# Antibody Fv mutants against the S4 domain of tyrosine–tRNA ligase

The target was the S4 RNA-binding domain of Orientia tsutsugamushi tyrosine–tRNA ligase.

Target sequence: IPITELLVTIGLAKTKSEGKRLIQGNGIRINNIKVNNINLVVQLHDFIDQVITVSLGKKCHILVKI

Starting Fv, numbered sequentially along each chain: VH: QVQLVQSGAEVKKPGSSVKVSCKASGGSVRNYFISWVRQAPGQGLEWMGWILPIAGRINYAQKFQGRVIITADESSNTAYMELNSLKSEDTAVYYCAKYPFYSSDSSSAVLGFYLDIWGQGTMVTVSS VL: DIVLTQTPLSLPVSLGDQASISCRSSQSLLLLFGIYFLHWYLQKPGQSPKLLIYKVSNRFSGVPDRFSGSGSGTDFTLKISRVEAEDLGVYFCSQYTSNGRETFGAGTKLELK

Modelled complex:
């Protein structure tokens, strides 16, 4: 899944364009690793024990479970 | 376990507004992912919108955009749905329901987004 | 938004019958990692809906094994191997999209005869 689509799906961004802006502003981390590429595709192997952590800034952390 | 208890039935006139409450127990409403669904008499379920308070995010169904306001108040541990400019076709039972919560910390979003706990429903009757 | 079409809208049965309910989507539901966000709820008369099956085929806690779900793409099915009186009510399928929106099918009423 494209990272911007995931951000909209889980409610961290209202639109894919807002998702892109959040990434460009270094506001998004996946498993505590900064996302630098707005075209990043999140894959099944990015999940650890069925969980991926998506962070918005320093204070908002969402554990996404499949 | 988690429970969602809704406010009582209401009778409203056309053109007015209604605000239905959904009090959470078994956890903080801040960490809940709450959806609002209505059902007109004899009809199916209609999704209205959801709120994810931890992320400060709200999403509304297109049909209700501009008429519905969904909020959450952490201090009272209660979510609210307000529907404005009521018409007779808004007569329905209004439900709050939650998506699953799995967290080692304080919040999570479960991919799958199924509604596992439902409130008891609130009948809102709109008549002149 | 995605439209879910349930068939039949009314399904009269005798107790002990097998029942089968179809849910078809206007678009493919394969959204994330091969997971279909397609779920089934049962609403008994006078009650709130209750989750029955989630993510196509997973039975929710306390749901008897006579209930099973299957499907992929646009076609999904709920089956009840032997209908009991407690199974009567209205069955709804639902889906959640990558745009954060949810829709329900119109419902299938499972009733005697």
């Amino acid at each position: 899944i494209p990272i911007t689509e995931l951000l909209v799906t889980i409610g961290l961004a209202k639109t894919k364009s807002e998702g892109k802006r959040l990434i460009q502003g270094n506001g998004i981390r996946i498993n505590n690793i900064k996302v630098n590429n707005i075209n990043l595709v999140v894959q099944l192997h990015d999940f650890i024990d069925q969980v991926i952590t998506v962070s918005l800034g320093k204070k908002c952390h969402i554990l996404v479970k499949i | 376990q988690v429970q969602l208890v809704q406010s009582g039935a209401e009778v409203k006139k056309p053109g007015s507004s209604v605000k239905v409450s959904c009090k959470a127990s078994g956890g903080s409403v801040r960490n809940y992912f709450i959806s609002w669904v209505r059902q007109a008499p004899g009809q199916g379920l209609e999704w209205m919108g959801w709120i994810l308070p931890i992320a400060g995010r709200i999403n509304y169904a297109q049909k209700f955009q501009g008429r519905v306001i969904i909020t959450a108040d952490e201090s009272s541990n209660t979510a609210y749905m307000e529907l404005n400019s009521l018409k007779s076709e808004d007569t329905a039972v209004y439900y709050c329901a939650k998506y699953p919560f799995y967290s080692s910390d304080s919040s999570s979003a479960v991919l799958g987004f199924y509604l596992d706990i439902w409130g008891q429903g609130t009948m809102v009757t709109v008549s002149s | 938004d995605i439209v879910l079409t349930q068939t039949p809208l009314s399904l009269p049965v005798s107790l002990g019958d097998q029942a089968s309910i179809s849910c078809r989507s206007s678009q493919s539901l394969l959204l994330l990692f091969g997971i279909y966000f397609l779920h089934w709820y049962l609403q008994k008369p006078g009650q709130s809906p209750k989750l029955l099956i989630y993510k196509v085929s997973n039975r929710f806690s306390g749901v008897p094994d006579r209930f099973s779900g299957s499907g992929s793409g646009t076609d999904f099915t709920l089956k009840i191997s032997r209908v009991e009186a407690e199974d009567l009510g209205v069955y709804f399928c639902s889906q959640y999209t990558s745009n954060g929106r949810e829709t329900f099918g119109a419902g299938t009423k499972l009733e005697l005869k």

All structures and outcomes here were computed predictions, not laboratory measurements.

## Valine in place of VH Arg57, isoleucine in place of VH Asp105

This double mutant was predicted to diminish binding relative to the starting Fv, its parent. In CDR-H2, Arg57 had rested against target Gly11 and Leu12, while Asp105 in CDR-H3 had no consistent partner. The mutant could not be placed reliably, leaving the cause unclear. The parent was kept.

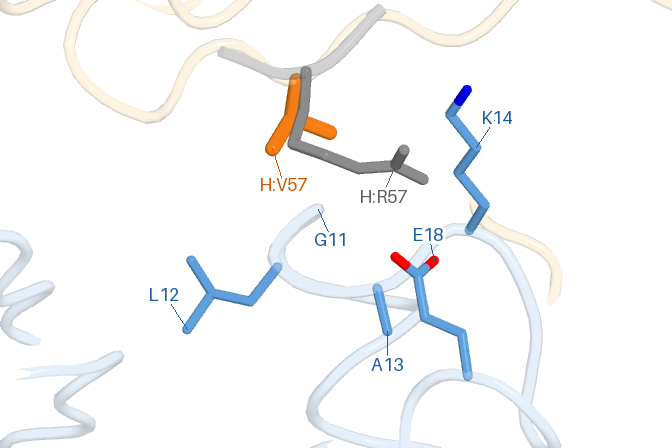
Valine in place of VH Arg57, overlaid on the parent's pose near target Gly11 and Leu12 (old side chain gray, new orange, target blue). These views use one predicted model apiece and draw its polar contacts as dashes; some don't hold up in repeat predictions, and the text doesn't count them.

## Isoleucine in place of VL Phe33

Predicted binding was essentially unchanged by this CDR-L1 mutation. Phenylalanine had covered target Ile1, Val42, Gln43, Leu44 and Phe47, whereas isoleucine reached only Leu44. Broad coverage of this largely nonpolar patch seemed dispensable, though the parent retained Phe33.

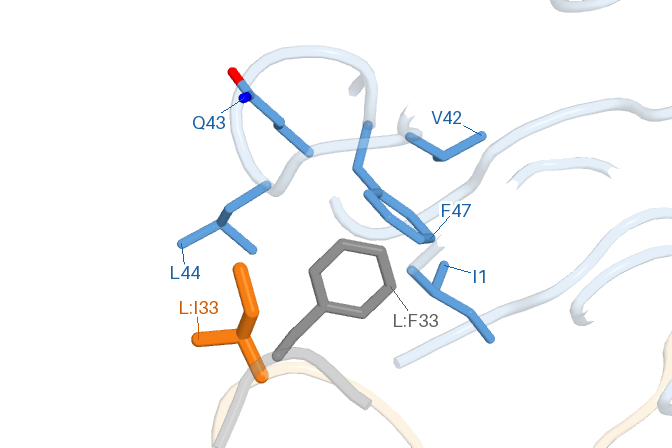
Isoleucine in place of VL Phe33, with target Ile1, Val42, Gln43, Leu44 and Phe47.

## Asparagine in place of VH Ser107, alanine in place of VL Gly100

Together, these mutations were predicted to boost binding greatly, and the mutant became the parent. In CDR-H3, Ser107 had only grazed the target's His61–Leu63 strand. Asn107 packed against target Lys59 and formed a main-chain hydrogen bond with His61. VH Ala109 and Leu111 added similar bonds to target His61 and Leu63, extending a sheet-like pairing. Ala100 in CDR-L3, like the glycine, made only glancing contact around target Thr9. The longer pairing plausibly helped, but neither mutation was tested alone.

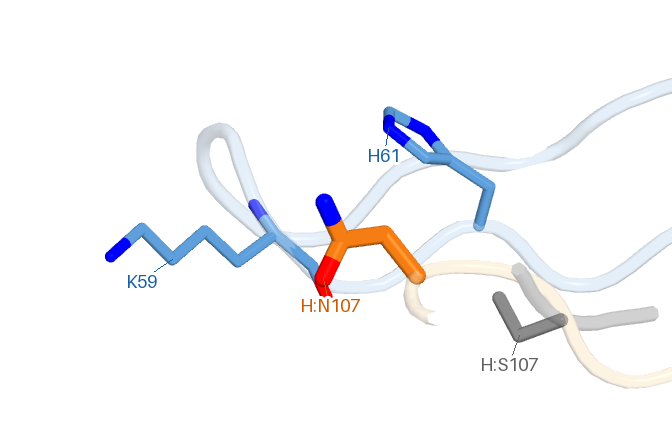
Asparagine in place of VH Ser107, with target Lys59 and His61 and the earlier binder overlaid on the new pose.

## Tyrosine in place of VL Ser98

This CDR-L3 mutant was far inferior by the score and was dropped. Ser98 had made two hydrogen bonds through its backbone to Thr9, on a target helix, and tyrosine kept only one. The bulky ring probably suited this close approach poorly.

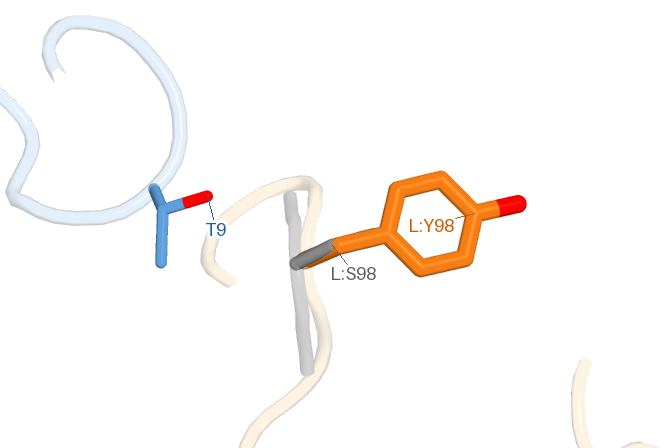
Tyrosine in place of VL Ser98, beside target Thr9.

## Arginine in place of VL Thr97

Arginine here was predicted to diminish binding sharply, so threonine stayed. Thr97 had merely brushed target Thr9, and arginine found no lasting partner. That small contact change did not explain so large a loss.

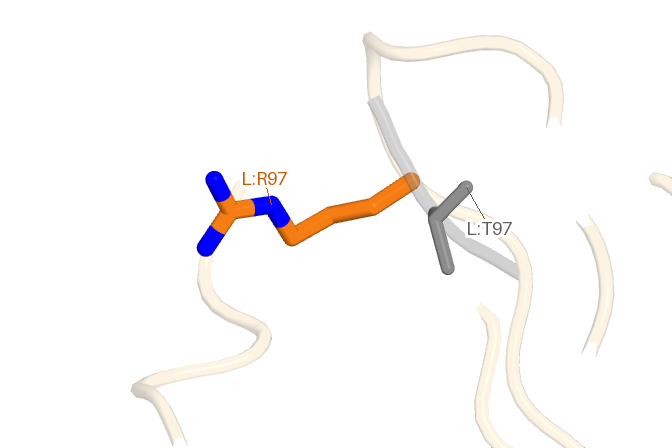
Arginine in place of VL Thr97, with no target residue close enough to show.

## Phenylalanine in place of VH Asn107

The mutant was inferior to the parent by the score and was set aside. Phenylalanine lost asparagine's packing against target Lys59 and its main-chain bond with His61, only skimming His61 and Leu63. A compact polar residue may have let the loop lie closer to the strand.

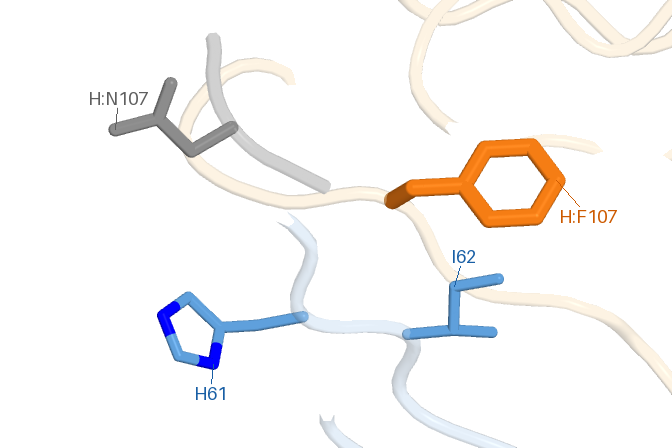
Phenylalanine in place of VH Asn107, with target His61 and Ile62 and the parent overlaid on the new pose.

## Leucine in place of VH Ser108

This CDR-H3 mutation was predicted to diminish binding and was not kept. Leucine packed against target His61 and Leu63, which serine had hardly reached, and VH Arg57 gained a salt bridge with target Glu18. These added contacts left the decline unexplained.

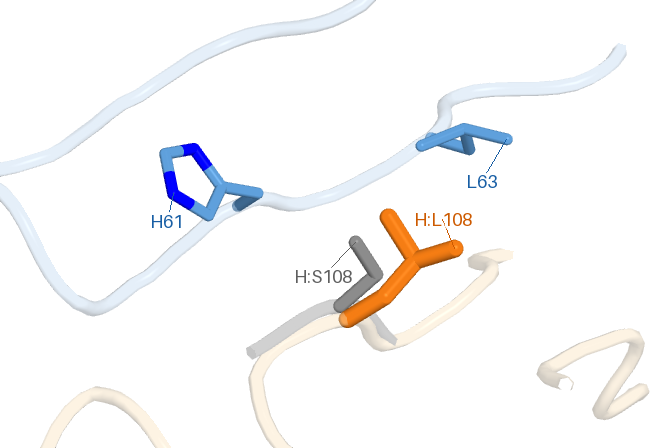
Leucine in place of VH Ser108, beside target His61 and Leu63.

## Phenylalanine in place of VL Leu32

By the score, this CDR-L1 mutant was much inferior, and the parent stood. Leucine had contacted target Ile1 and Ile66, whereas phenylalanine lay against Ile1 and Thr9. Neighboring VL Leu31 and Phe33 lost target Thr9 and Val42, respectively, suggesting that the ring displaced the loop.

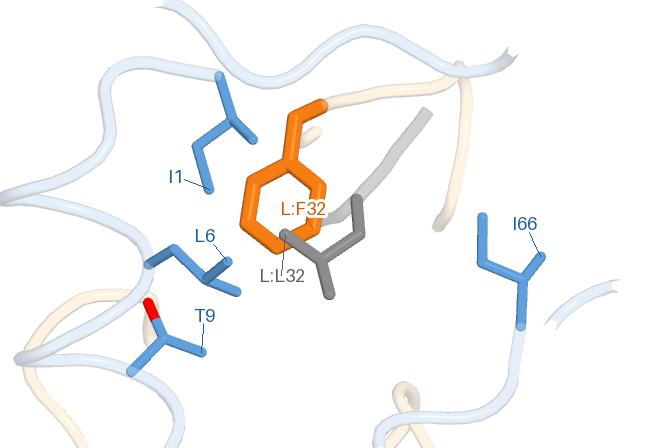
Phenylalanine in place of VL Leu32, among target Ile1, Leu6, Thr9 and Ile66.

## Threonine in place of VH Val110

Threonine was predicted to boost binding, and this mutant became the parent. Valine had packed against target Leu63, which threonine touched only lightly, and VL Phe33 exchanged target Val42 for Ile66. Threonine preserves valine's strand-friendly branching while adding a hydroxyl, but the contacts gave no clear reason for the gain.

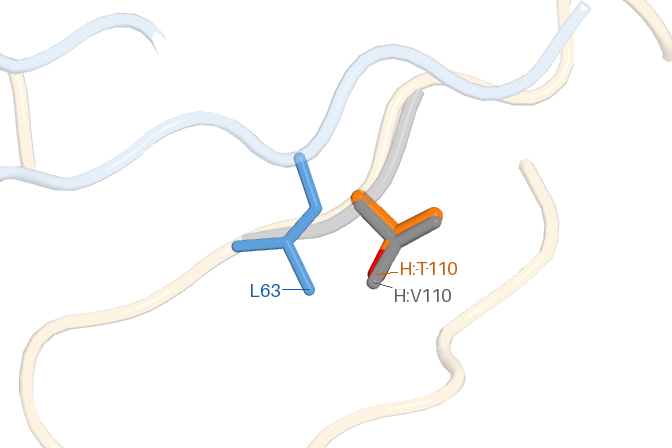
Threonine in place of VH Val110, beside target Leu63.

## Tyrosine in place of VH Ser103, phenylalanine in place of VL Ser98

The pair proved far inferior by the score and was discarded. Ser103 had lain at the fringe of target Leu63, and Ser98 had hydrogen-bonded to target Thr9. No dependable pose emerged for the mutant. The result echoed the earlier aromatic at VL 98, although Tyr103 may also have contributed.

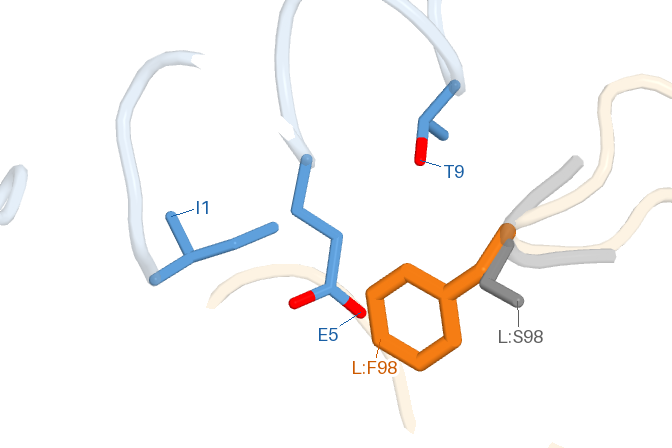
Phenylalanine in place of VL Ser98, with target Ile1, Glu5 and Thr9.

## Tyrosine in place of VH Leu52, phenylalanine in place of VH Ile54

These CDR-H2 mutations were predicted to diminish binding greatly and went no further. Tyr52 retained leucine's contact with target Ile62 and added a hydrogen bond to the His61 backbone. Phe54, however, lost isoleucine's close fit against target Cys60, and VH Asn107 stopped packing against target Lys59. Two rings may have crowded the start of the strand.

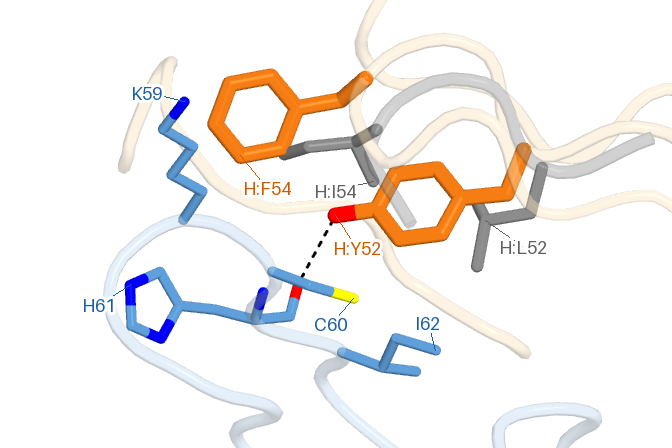
Tyrosine and phenylalanine in place of VH Leu52 and Ile54, along target Lys59–Ile62.

## Valine in place of VL Ala100

Valine left the mutant far inferior by the score, so alanine remained. Ala100 had sat just within reach of target Val8, Thr9 and Gly11, while the mutant's placement was uncertain. There may have been little room beyond a methyl group.

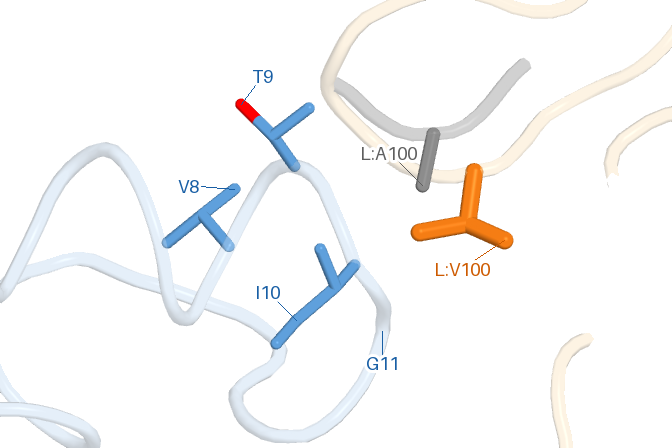
Valine in place of VL Ala100, near target Val8–Gly11.

## Asparagine in place of VH Thr110, threonine in place of VL Leu30

This combination was predicted to diminish binding severely and was rejected. Asn110 grazed target Leu63 much as threonine had. In CDR-L1, Thr30 lost leucine's faint contact with target Thr9, and VL Ser98 lost its main-chain pairing with that residue. Either mutation could have been responsible.

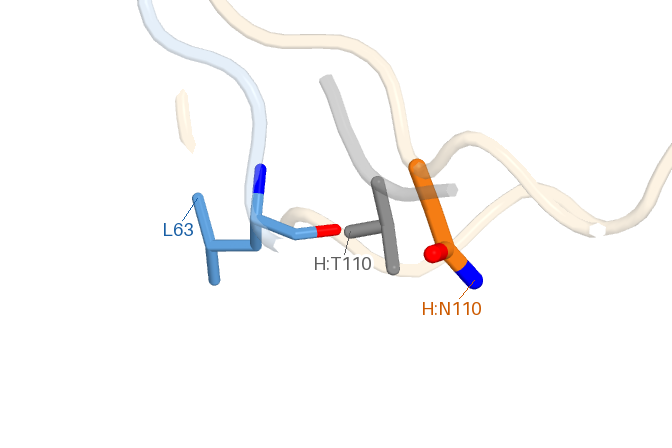
Asparagine in place of VH Thr110, beside target Leu63.

## Phenylalanine in place of VH Tyr99

This CDR-H3 mutant was superior by the score and became the parent. Neither ring consistently contacted the target, so removing the hydroxyl presumably acted indirectly. VH Arg30 gained a hydrogen bond to the target's Lys59 backbone, while VH Leu111 and VL Phe33 picked up target Ile62 and Val42, respectively. VL Ser98 lost its main-chain pairing with target Thr9, so that bond was apparently not essential.

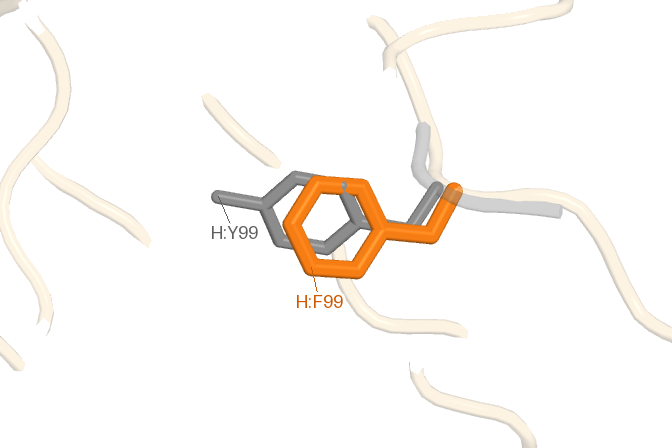
Phenylalanine in place of VH Tyr99, with no target residue close enough to show.

## Threonine in place of VH Ile54, leucine in place of VL Lys55

The two mutations were predicted to diminish binding heavily, and neither was retained. Thr54 still packed against target Cys60, but leucine in CDR-L2 could not replace lysine's hydrogen bond to the target's Ile66 backbone. VH Arg30, Ile58 and Leu111 also lost bonds to target Lys59, Lys14 and Lys65, respectively. Losing these anchors probably mattered, though the mutations' separate effects were unknown.

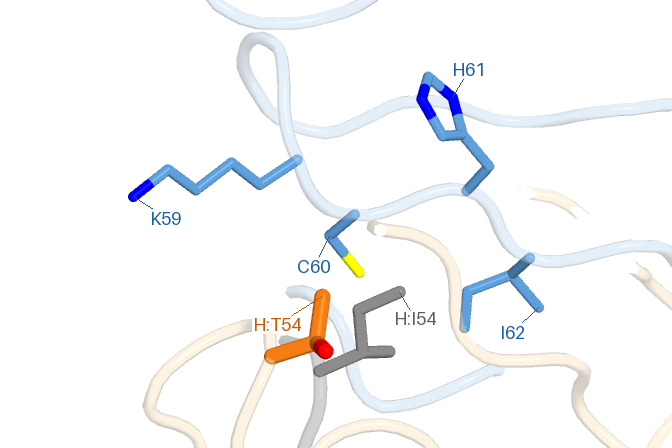
Threonine in place of VH Ile54, along target Lys59–Ile62.

## Leucine in place of VL Tyr96

This CDR-L3 mutant was greatly inferior by the score and was not adopted. Tyrosine had both packed against target Thr9 and hydrogen-bonded to its backbone. Leucine, shorter and lacking a hydroxyl, did neither, which likely accounted for the loss.

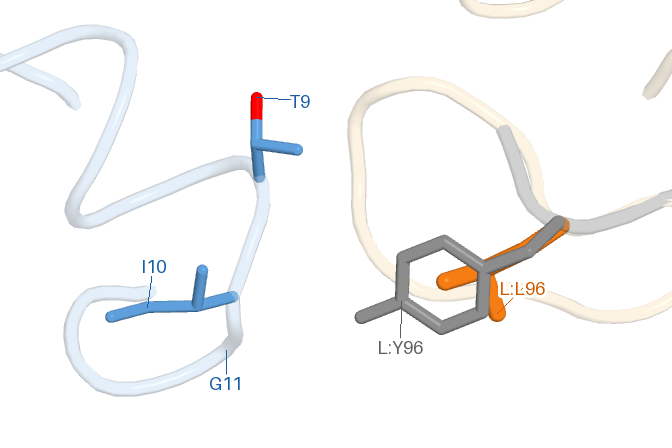
Leucine in place of VL Tyr96, near target Thr9, Ile10 and Gly11.

## The final design and the target's preferences

The best design carried VH Phe99, Asn107 and Thr110 with VL Ala100. It was far superior to the start by the score, with a confidently modelled interface.

Final sequence: VH: QVQLVQSGAEVKKPGSSVKVSCKASGGSVRNYFISWVRQAPGQGLEWMGWILPIAGRINYAQKFQGRVIITADESSNTAYMELNSLKSEDTAVYYCAKFPFYSSDSNSATLGFYLDIWGQGTMVTVSS VL: DIVLTQTPLSLPVSLGDQASISCRSSQSLLLLFGIYFLHWYLQKPGQSPKLLIYKVSNRFSGVPDRFSGSGSGTDFTLKISRVEAEDLGVYFCSQYTSNARETFGAGTKLELK

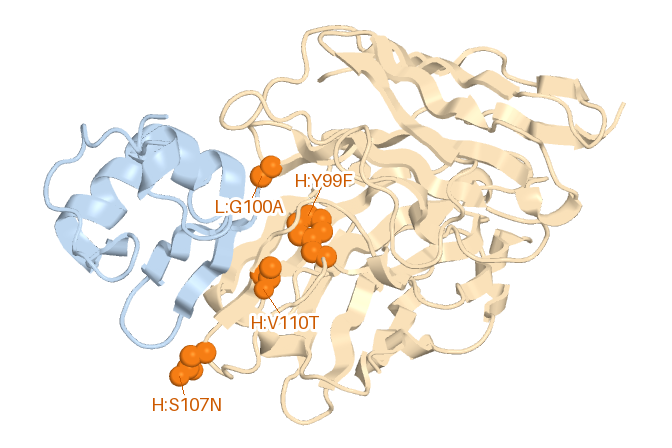
The whole final complex, with the target pale blue, the binder pale orange and side chains that differ from the start as orange spheres.

The predictions favored main-chain pairing of VH Asn107, Ala109 and Leu111 with target His61, Leu63 and Lys65. In that loop, they preferred compact polar side chains at VH 107, 108 and 110, and phenylalanine over tyrosine at VH 99. Alongside, aliphatic VH Ile54 and Leu111 covered target Cys60 and Ile62.

At target Thr9, the predictions favored the ring and hydroxyl of VL Tyr96, with small residues at VL 97, 98 and 100. Target Ile66 was held by nonpolar VL Leu32 and Ile35 and a hydrogen bond from VL Lys55, while VL 33 tolerated either phenylalanine or isoleucine.

The changes to avoid, by these predictions, were aromatics at VL 32, VL 98 and VH 107, paired rings at VH 52 and 54, and extra bulk at VH 108, VL 97 or VL 100, even where it added contacts.